# Variants of a minibinder against a Sulfuricurvum protein

The target was a dinitrogenase iron-molybdenum cofactor biosynthesis domain-containing protein from Sulfuricurvum.

Target sequence: MIAIPIESPEGAPMSSKLFGNAKYFALYDPATDRHTLVSNEGCGNGIKTAAFLLERGATSALYGFLGDGPFHTMIRGGMKVFWLGRKTMRLQEAIRCALKGQLVEVTPDNASLYLDPGTDAGACTCGCSHD

Starting binder sequence: PSKKELKERKAAFARLKYAVFDPARDRYENGKFASEEDRRQFLRMMHTVYLAFKAGFKALREAIAAQ

Folding the sequences together gives this model.
């Protein structure tokens, strides 16, 4: 399944720039072409969010802004990680980009260009940093 | 320096990080490199810069926590 952070489950969901502070995720299954909308049980903590997605059986995740901790948690758990860019988009478009291979895969080799090391320090556009 | 001053410095440091990394990312994705080795060298350079920003954020975070 592909995990996609979303802003709200209502209407036509938009992707979220948040990861650890995203209140909801879409879990998309390419085998059935269906998704479920879930509450983020790790909300408020990026590492707990990553662990939650692993527990739910996610094999890949999309993100807007992502710190080192959750990234390494997902990689260590065998997930692939893809960058959505700085803009939000409709959930259906994010799924389409992922399926067409249009997103940059973020790996330990290129992570320095795509990660946001100041996430808990207020460098994230989402304002999700904690003391 | 006060906690408020340290938080302002951290916010400014974050703006600097994005001012450096947004163009670097664009160059990596869309830029013309003379060879794949030149592209890998660019990535190694950006990794060094990334580590410097990571260390700076760690130091600011610790200084704020000590207030």
């Amino acid at each position: 399944m592909i995990a996609i952070p979303i802003e709200s489950p209502e209407g036509a969901p938009m992707s979220s720039k948040l990861f650890g502070n995203a209140k909801y995720f879409a879990l998309y299954d390419p085998a059935t072409d269906r998704h479920t909308l879930v509450s983020n049980e790790g909300c408020g903590n990026g590492i707990k969010t990553a662990a939650f997605l692993l527990e739910r059986g996610a094999t890949s995740a999309l993100y807007g802004f992502l710190g080192d901790g959750p990234f390494h948690t997902m990689i260590r758990g065998g997930m692939k990680v893809f960058w959505l860019g700085r803009k939000t988009m409709r959930l259906q478009e994010a799924i389409r980009c992922a399926l067409k291979g249009q997103l940059v895969e973020v790996t330990p080799d290129n992570a320095s260009l795509y990660l946001d090391p100041g996430t808990d320090a207020g460098a994230c556009t989402c304002g999700c940093s904690h003391d | 320096p006060s906690k408020k001053e340290l938080k302002e410095r951290k916010a400014a440091f974050a703006r600097l990080k994005y001012a450096v990394f947004d163009p670097a990312r664009d160059r990596y994705e869309n830029g013309k490199f003379a060879s794949e080795e030149d592209r890998r060298q660019f990535l190694r350079m950006m990794h060094t810069v990334y580590l410097a920003f990571k260390a700076g954020f760690k130091a600011l975070r610790e200084a704020i926590a000590a207030q």

All structures and outcomes below were computed rather than measured, and remain plausible but untested predictions.

1. Tyr18Trp and Arg25Gly, in the binder's first helix, greatly decreased predicted affinity relative to the starting design, which remained the baseline. Tyr18 had rested against target Phe65 and Arg86 and hydrogen-bonded to target Asp116. Arg25 had lain against target Trp83 and Tyr114 and hydrogen-bonded to the backbone of target Leu113. The variant could not be placed reliably. Glycine removes the side chain and tends to destabilize helices, although the bulkier tryptophan may also have contributed.

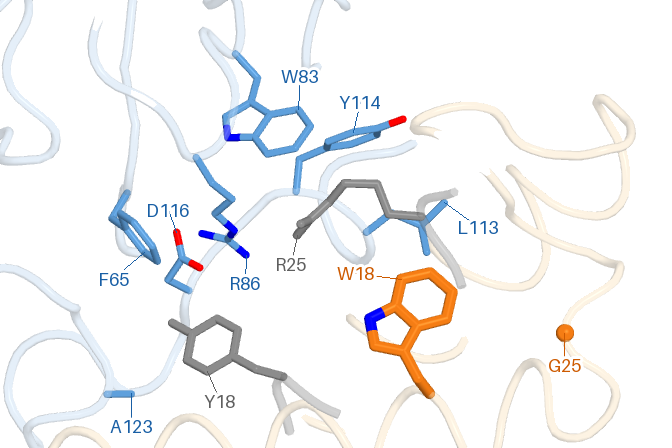
Tyr18Trp and Arg25Gly overlaid on the baseline pose, with old side chains in gray, new ones in orange, and target residues including Trp83, Arg86 and Leu113 in blue. Throughout, dashed lines are the polar contacts of just the one model drawn; the text counts only contacts that most of the models share.

2. With Arg25Phe and His47Tyr, the design was predicted to bind much more weakly, and neither change was kept. His47, in the second helix, had touched target Ser112. No dependable complex emerged. Phenylalanine cannot reproduce arginine's hydrogen bond to the target backbone, a possible cause that could not be separated from the larger ring at position 47.

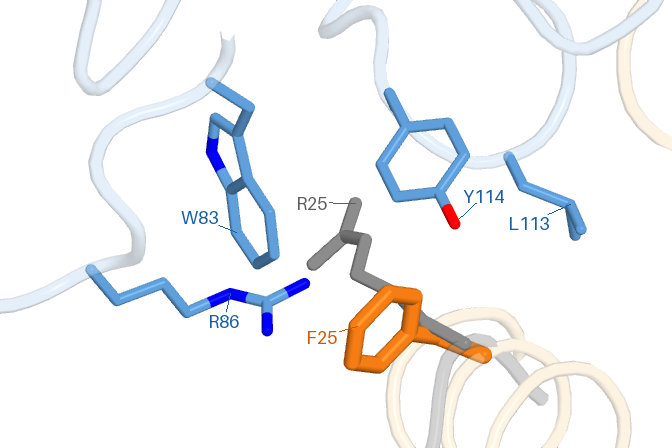
Arg25Phe with target Trp83, Arg86, Leu113 and Tyr114.

3. Leu43His and Phe57Lys, both in the second helix, were computed to be highly unfavorable and were dropped. Leu43 had contacted target Leu113, while Phe57 had covered Pro117 and Gly118 in a target loop. The variant's position was uncertain, but both changes put polar groups where nonpolar side chains had met the target, which probably suited those surfaces poorly.

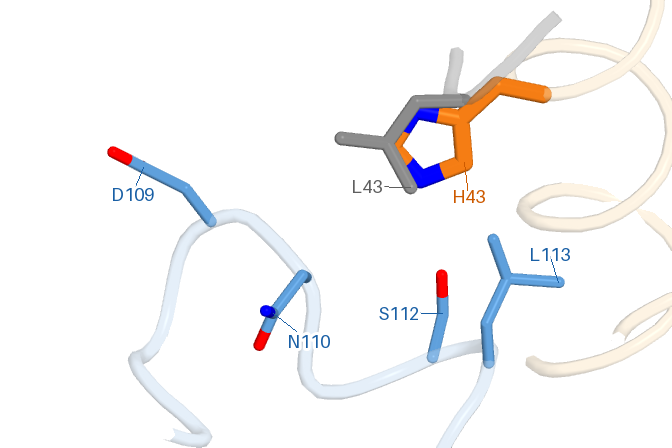
Leu43His with target Asp109, Asn110, Ser112 and Leu113.

4. Ala24Ile and Tyr28Phe, in the first helix, were predicted to be harmless but of no clear benefit, so the baseline stood. Residue 24 still only grazed target Leu113, and Phe28 lay against that leucine as tyrosine had, suggesting that the hydroxyl was dispensable here. A new salt bridge from binder Arg39 to target Asp109 and a hydrogen bond from binder His47 to target Ser112 may have been offset by binder Lys17 approaching the likewise positive target Arg86.

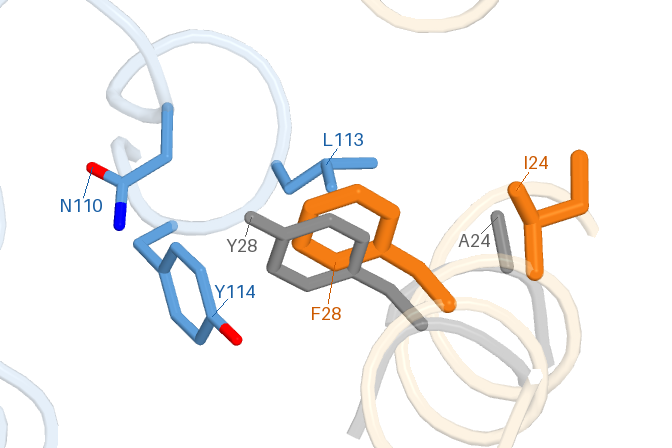
Tyr28Phe and Ala24Ile with target Asn110, Leu113 and Tyr114.

5. Met46Val and Tyr50Leu, in the second helix, gave what was expected to be a weaker binder and were not retained. Val46 kept methionine's contact with target Leu113 and added target Ser112. Leu50 still met target Ser112 and Pro117, but lacked tyrosine's contact with target Leu115 and its hydrogen bond to target Asp68, plausibly a costly loss. Elsewhere, binder Tyr18 lost its bond to target Asp116, and binder Phe21 its contact with target Leu113.

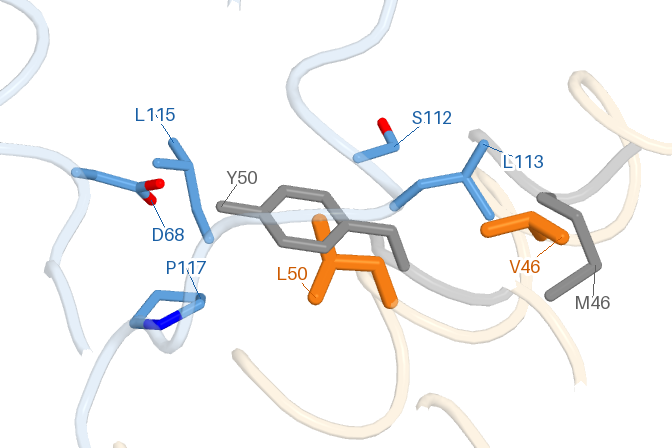
Tyr50Leu and Met46Val with target Asp68, Ser112, Leu113, Leu115 and Pro117.

6. Tyr28Ile and Glu29Asp decreased predicted affinity, leaving the baseline unchanged. Ile28 preserved the contact with target Leu113. Glu29, in the first helix, had both hydrogen-bonded to target Tyr114 and lain against it, whereas Asp29 kept only the bond. The shorter acid, the missing ring at position 28, or both may have left this target helix less well covered.

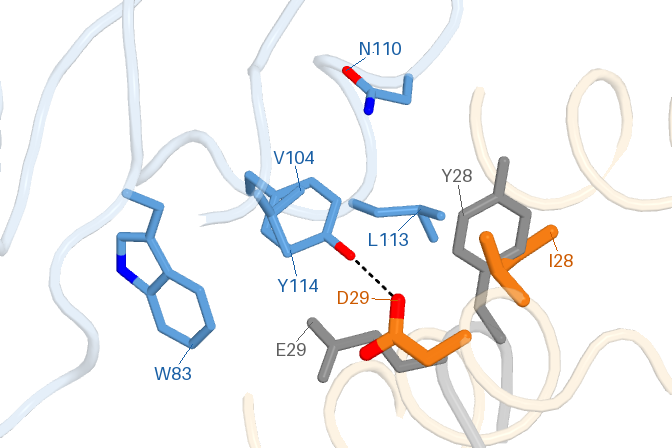
Tyr28Ile and Glu29Asp with target residues including Leu113 and Tyr114.

7. Tyr18Val and Glu29Met were together predicted to be harmful and were set aside. The small valine scarcely reached target Phe65 and Arg86 and lost the hydrogen bond to target Asp116. Met29 lay against target Val104 and Tyr114 but gave up glutamate's hydrogen bond to the latter. The added nonpolar contact apparently did not make up for these losses.

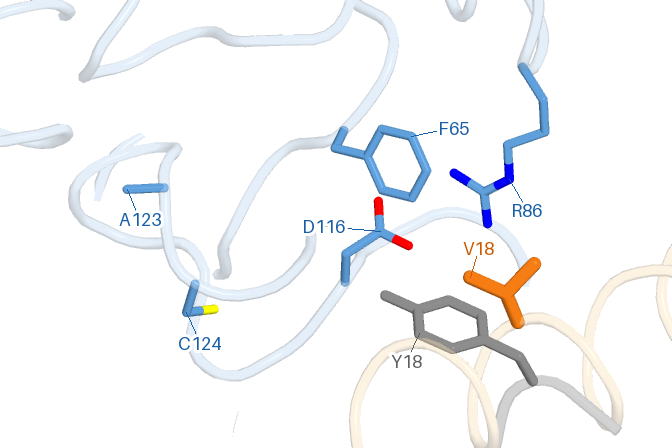
Tyr18Val with target residues including Phe65, Arg86 and Asp116.

8. With Lys17Asp and Phe21Leu, in the first helix, the design was predicted to bind more tightly and became the baseline. Asp17 stayed against target Pro117 but lost lysine's hydrogen bond to the backbone of target Leu115, while Leu21 kept the contact with target Leu113. Binder Arg25 now also rested on that leucine and bonded to the backbone of target Tyr114. This closer fit may have helped, as may the removal of a positive charge that had approached target Arg86 in steps 4, 5 and 7. Neither change was tested alone.

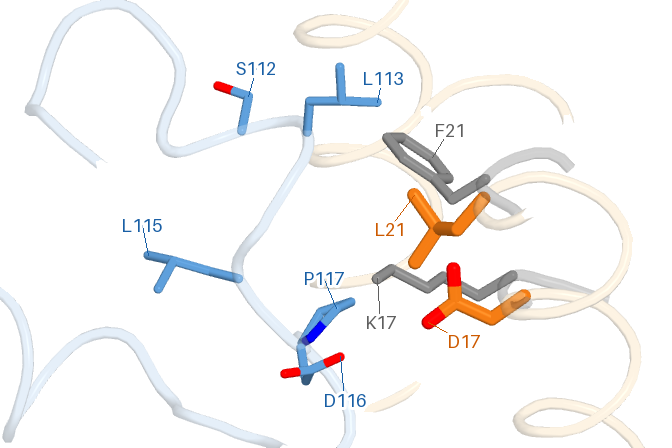
Phe21Leu and Lys17Asp with target residues including Leu113, Leu115 and Pro117.

9. Leu21Phe and Glu36Asp sharply decreased predicted affinity against the new baseline and were discarded. Where Leu21 had sat against target Leu113, Phe21 only brushed it and target Ser112. Residue 36, in the second helix, had no lasting target contact in either form. The looser fit at position 21 hardly explained so large an effect.

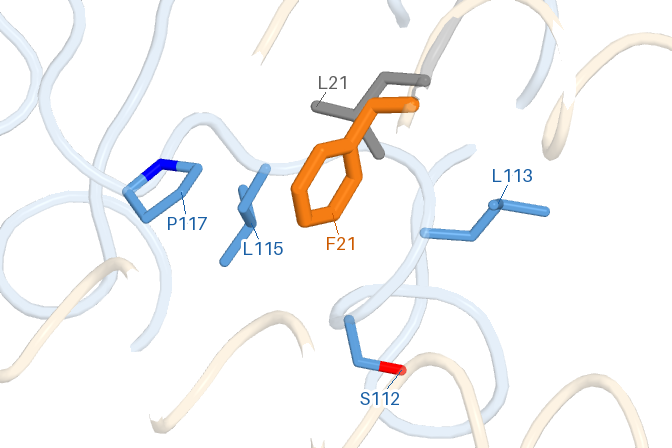
Leu21Phe with target Ser112, Leu113, Leu115 and Pro117.

10. Ala24Ser and Phe57Tyr were computed to be strongly unfavorable, and the baseline held. Ala24 had lain just within reach of target Leu113, and Phe57 over target Pro117 and Gly118. Each change added a hydroxyl near a largely nonpolar surface, where burial without a partner can be costly. With no trustworthy model of the complex, this explanation remained tentative.

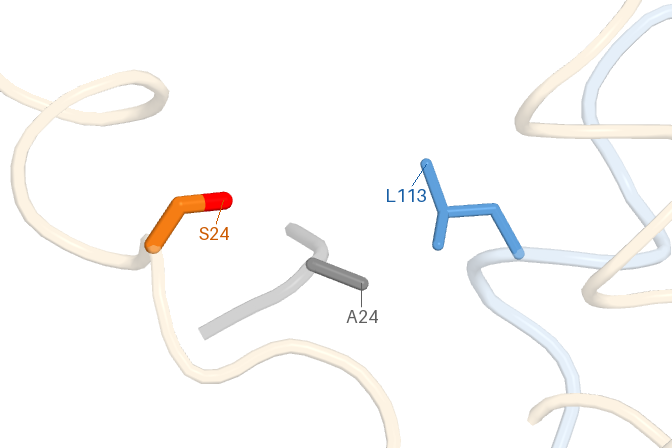
Ala24Ser overlaid on the baseline pose, with target Leu113.

11. Arg25Phe and Phe53Tyr produced what was expected to be a far weaker binder and were not carried forward. In the baseline, Arg25 contacted target Trp83, Leu113 and Tyr114, hydrogen-bonded to the backbone of the latter pair, and formed a salt bridge with target Asp116. Phe53, in the second helix, lightly touched target Pro117. The variant had no well-defined placement. As in step 2, the loss of arginine's polar interactions was a likely contributor.

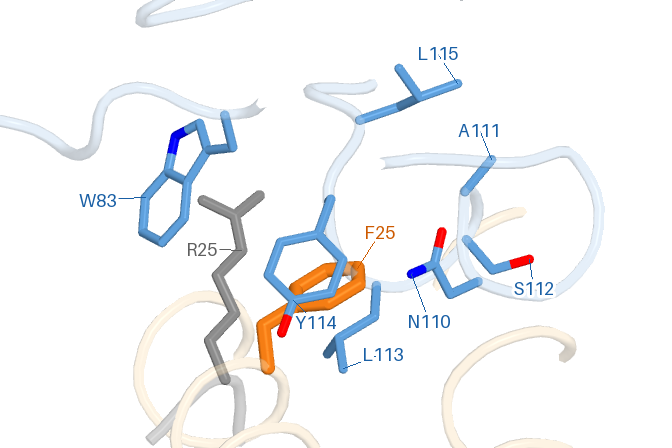
Arg25Phe overlaid on the baseline pose, with target residues including Trp83, Leu113 and Tyr114.

12. Leu21Phe and Arg25Val were predicted to be very harmful and were rejected. Both original residues had contacted target Leu113, and the new contacts could not be established. Valine is too short to span arginine's site and has no side-chain hydrogen-bond donor, although a contribution from Phe21 could not be excluded.

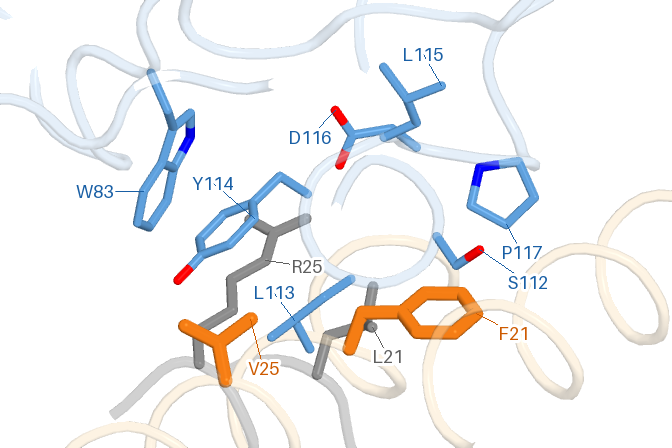
Arg25Val and Leu21Phe overlaid on the baseline pose, with target residues including Trp83, Leu113, Tyr114 and Asp116.

13. With Lys54Arg and Arg61Tyr, in the second helix, predicted affinity decreased greatly, and the baseline was kept. Lys54 had formed a salt bridge with target Asp68. Arg61 had paired with target Asp120 and hydrogen-bonded to the backbone of target Pro117. The variant's binding mode was unresolved. Losing the charge at position 61 was a plausible cause, but the larger cation at 54 might also have fitted poorly.

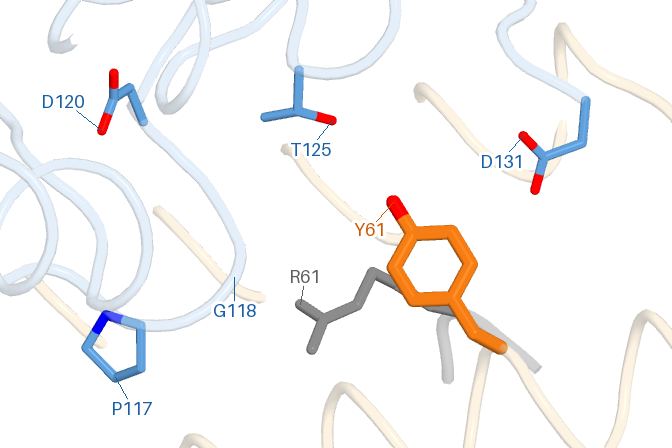
Arg61Tyr with target residues including Pro117, Gly118 and Asp120.

14. The variant carrying Arg25His and Tyr50Phe was predicted to bind far more weakly and was not adopted. It yielded no reliable arrangement on the target. Histidine lacks arginine's reach and is usually neutral, while phenylalanine lacks the hydroxyl with which Tyr50 had bonded to target Asp68. Either loss could have mattered.

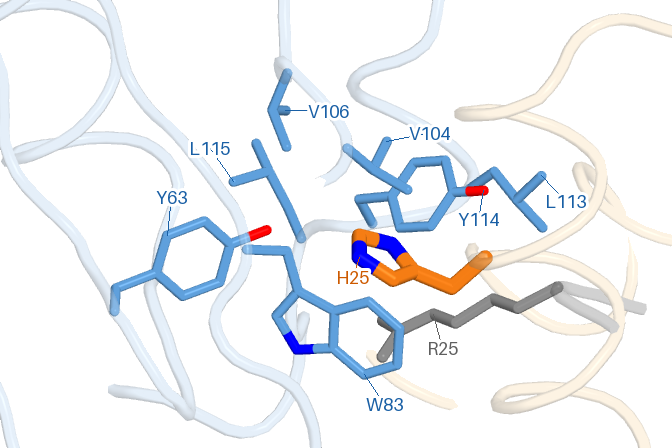
Arg25His overlaid on the baseline pose, with target residues including Trp83, Leu113 and Tyr114.

15. Leu21Phe and Arg39Lys were computed to be favorable, and both entered the baseline. Phe21 rested against target Leu113 as leucine had, and residue 39, in the second helix, made no persistent target contact before or after. Binder Arg61 gained a hydrogen bond to the backbone of target Gly118, while binder Tyr18 lost contact with target Phe65 and binder Arg25 lost its bond to the backbone of target Tyr114. These shifts did not clearly explain the gain. Comparison with steps 9 and 12 suggested that the change accompanying Leu21Phe mattered considerably.

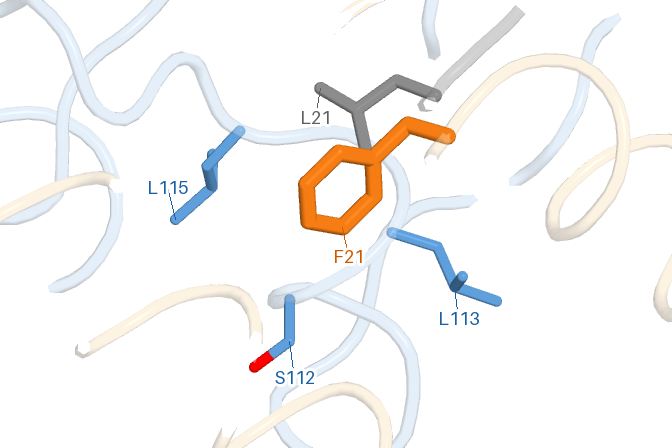
Leu21Phe with target Ser112, Leu113 and Leu115.

16. Asp17Asn and Tyr18Glu increased predicted affinity and were both retained. Asn17 settled against target Pro117, which Asp17 had only skimmed in the baseline. Tyr18 had simply lain against target Arg86, whereas Glu18 formed a salt bridge with it, and binder Asp22 lost its own bridge to that arginine. Glu18 also came near the negative target Asp116. The new pairing, together with a neutral neighbor at position 17, may have outweighed that repulsion.

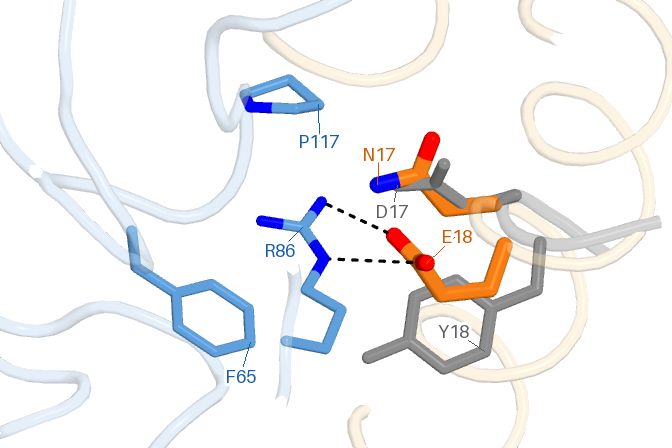
Tyr18Glu and Asp17Asn with target Phe65, Arg86 and Pro117.

The design from step 16 was the best overall and was predicted to bind far more tightly than the start. Its net changes were Lys17Asn, Tyr18Glu and Arg39Lys.

Final binder sequence: PSKKELKERKAAFARLNEAVFDPARDRYENGKFASEEDKRQFLRMMHTVYLAFKAGFKALREAIAAQ

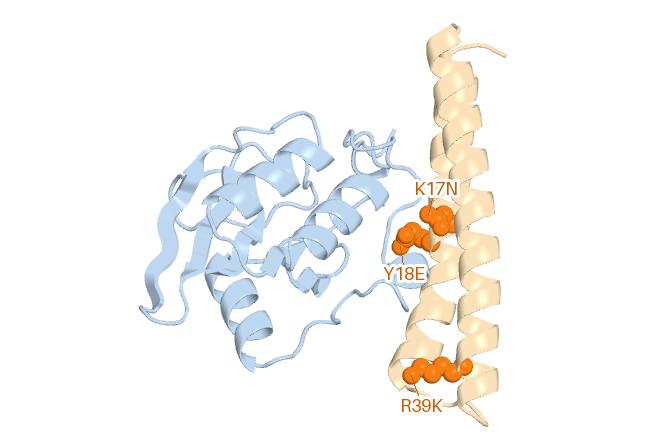
The final complex, with the target in pale blue, the binder in pale orange, and side chains that differ from the start as orange spheres.

Overall, the predictions favored a binder that enclosed target Leu113 with aromatic and aliphatic side chains (Phe21, Tyr28, Phe42, Leu43 and Met46) and covered target Pro117 with rings (Tyr50, Phe53 and Phe57). Around these, they favored Arg25 reaching the target backbone, Glu29 bonding to target Tyr114, Tyr50 and Lys54 engaging target Asp68, and Arg61 pairing with target Asp120. Near target Arg86, the best combination was a neutral amide at binder position 17 with an acid at 18. Position 21 accepted leucine or phenylalanine depending on context, and phenylalanine was tolerated at 28.

The predictions disfavored every variant that replaced binder Arg25. They also disfavored variants that removed the Tyr50 hydroxyl, shortened or neutralized Glu29, removed the charge at position 61, or added polarity at positions 24, 43, 53 or 57. Because changes were always made in pairs, these preferences for individual positions remained inferences.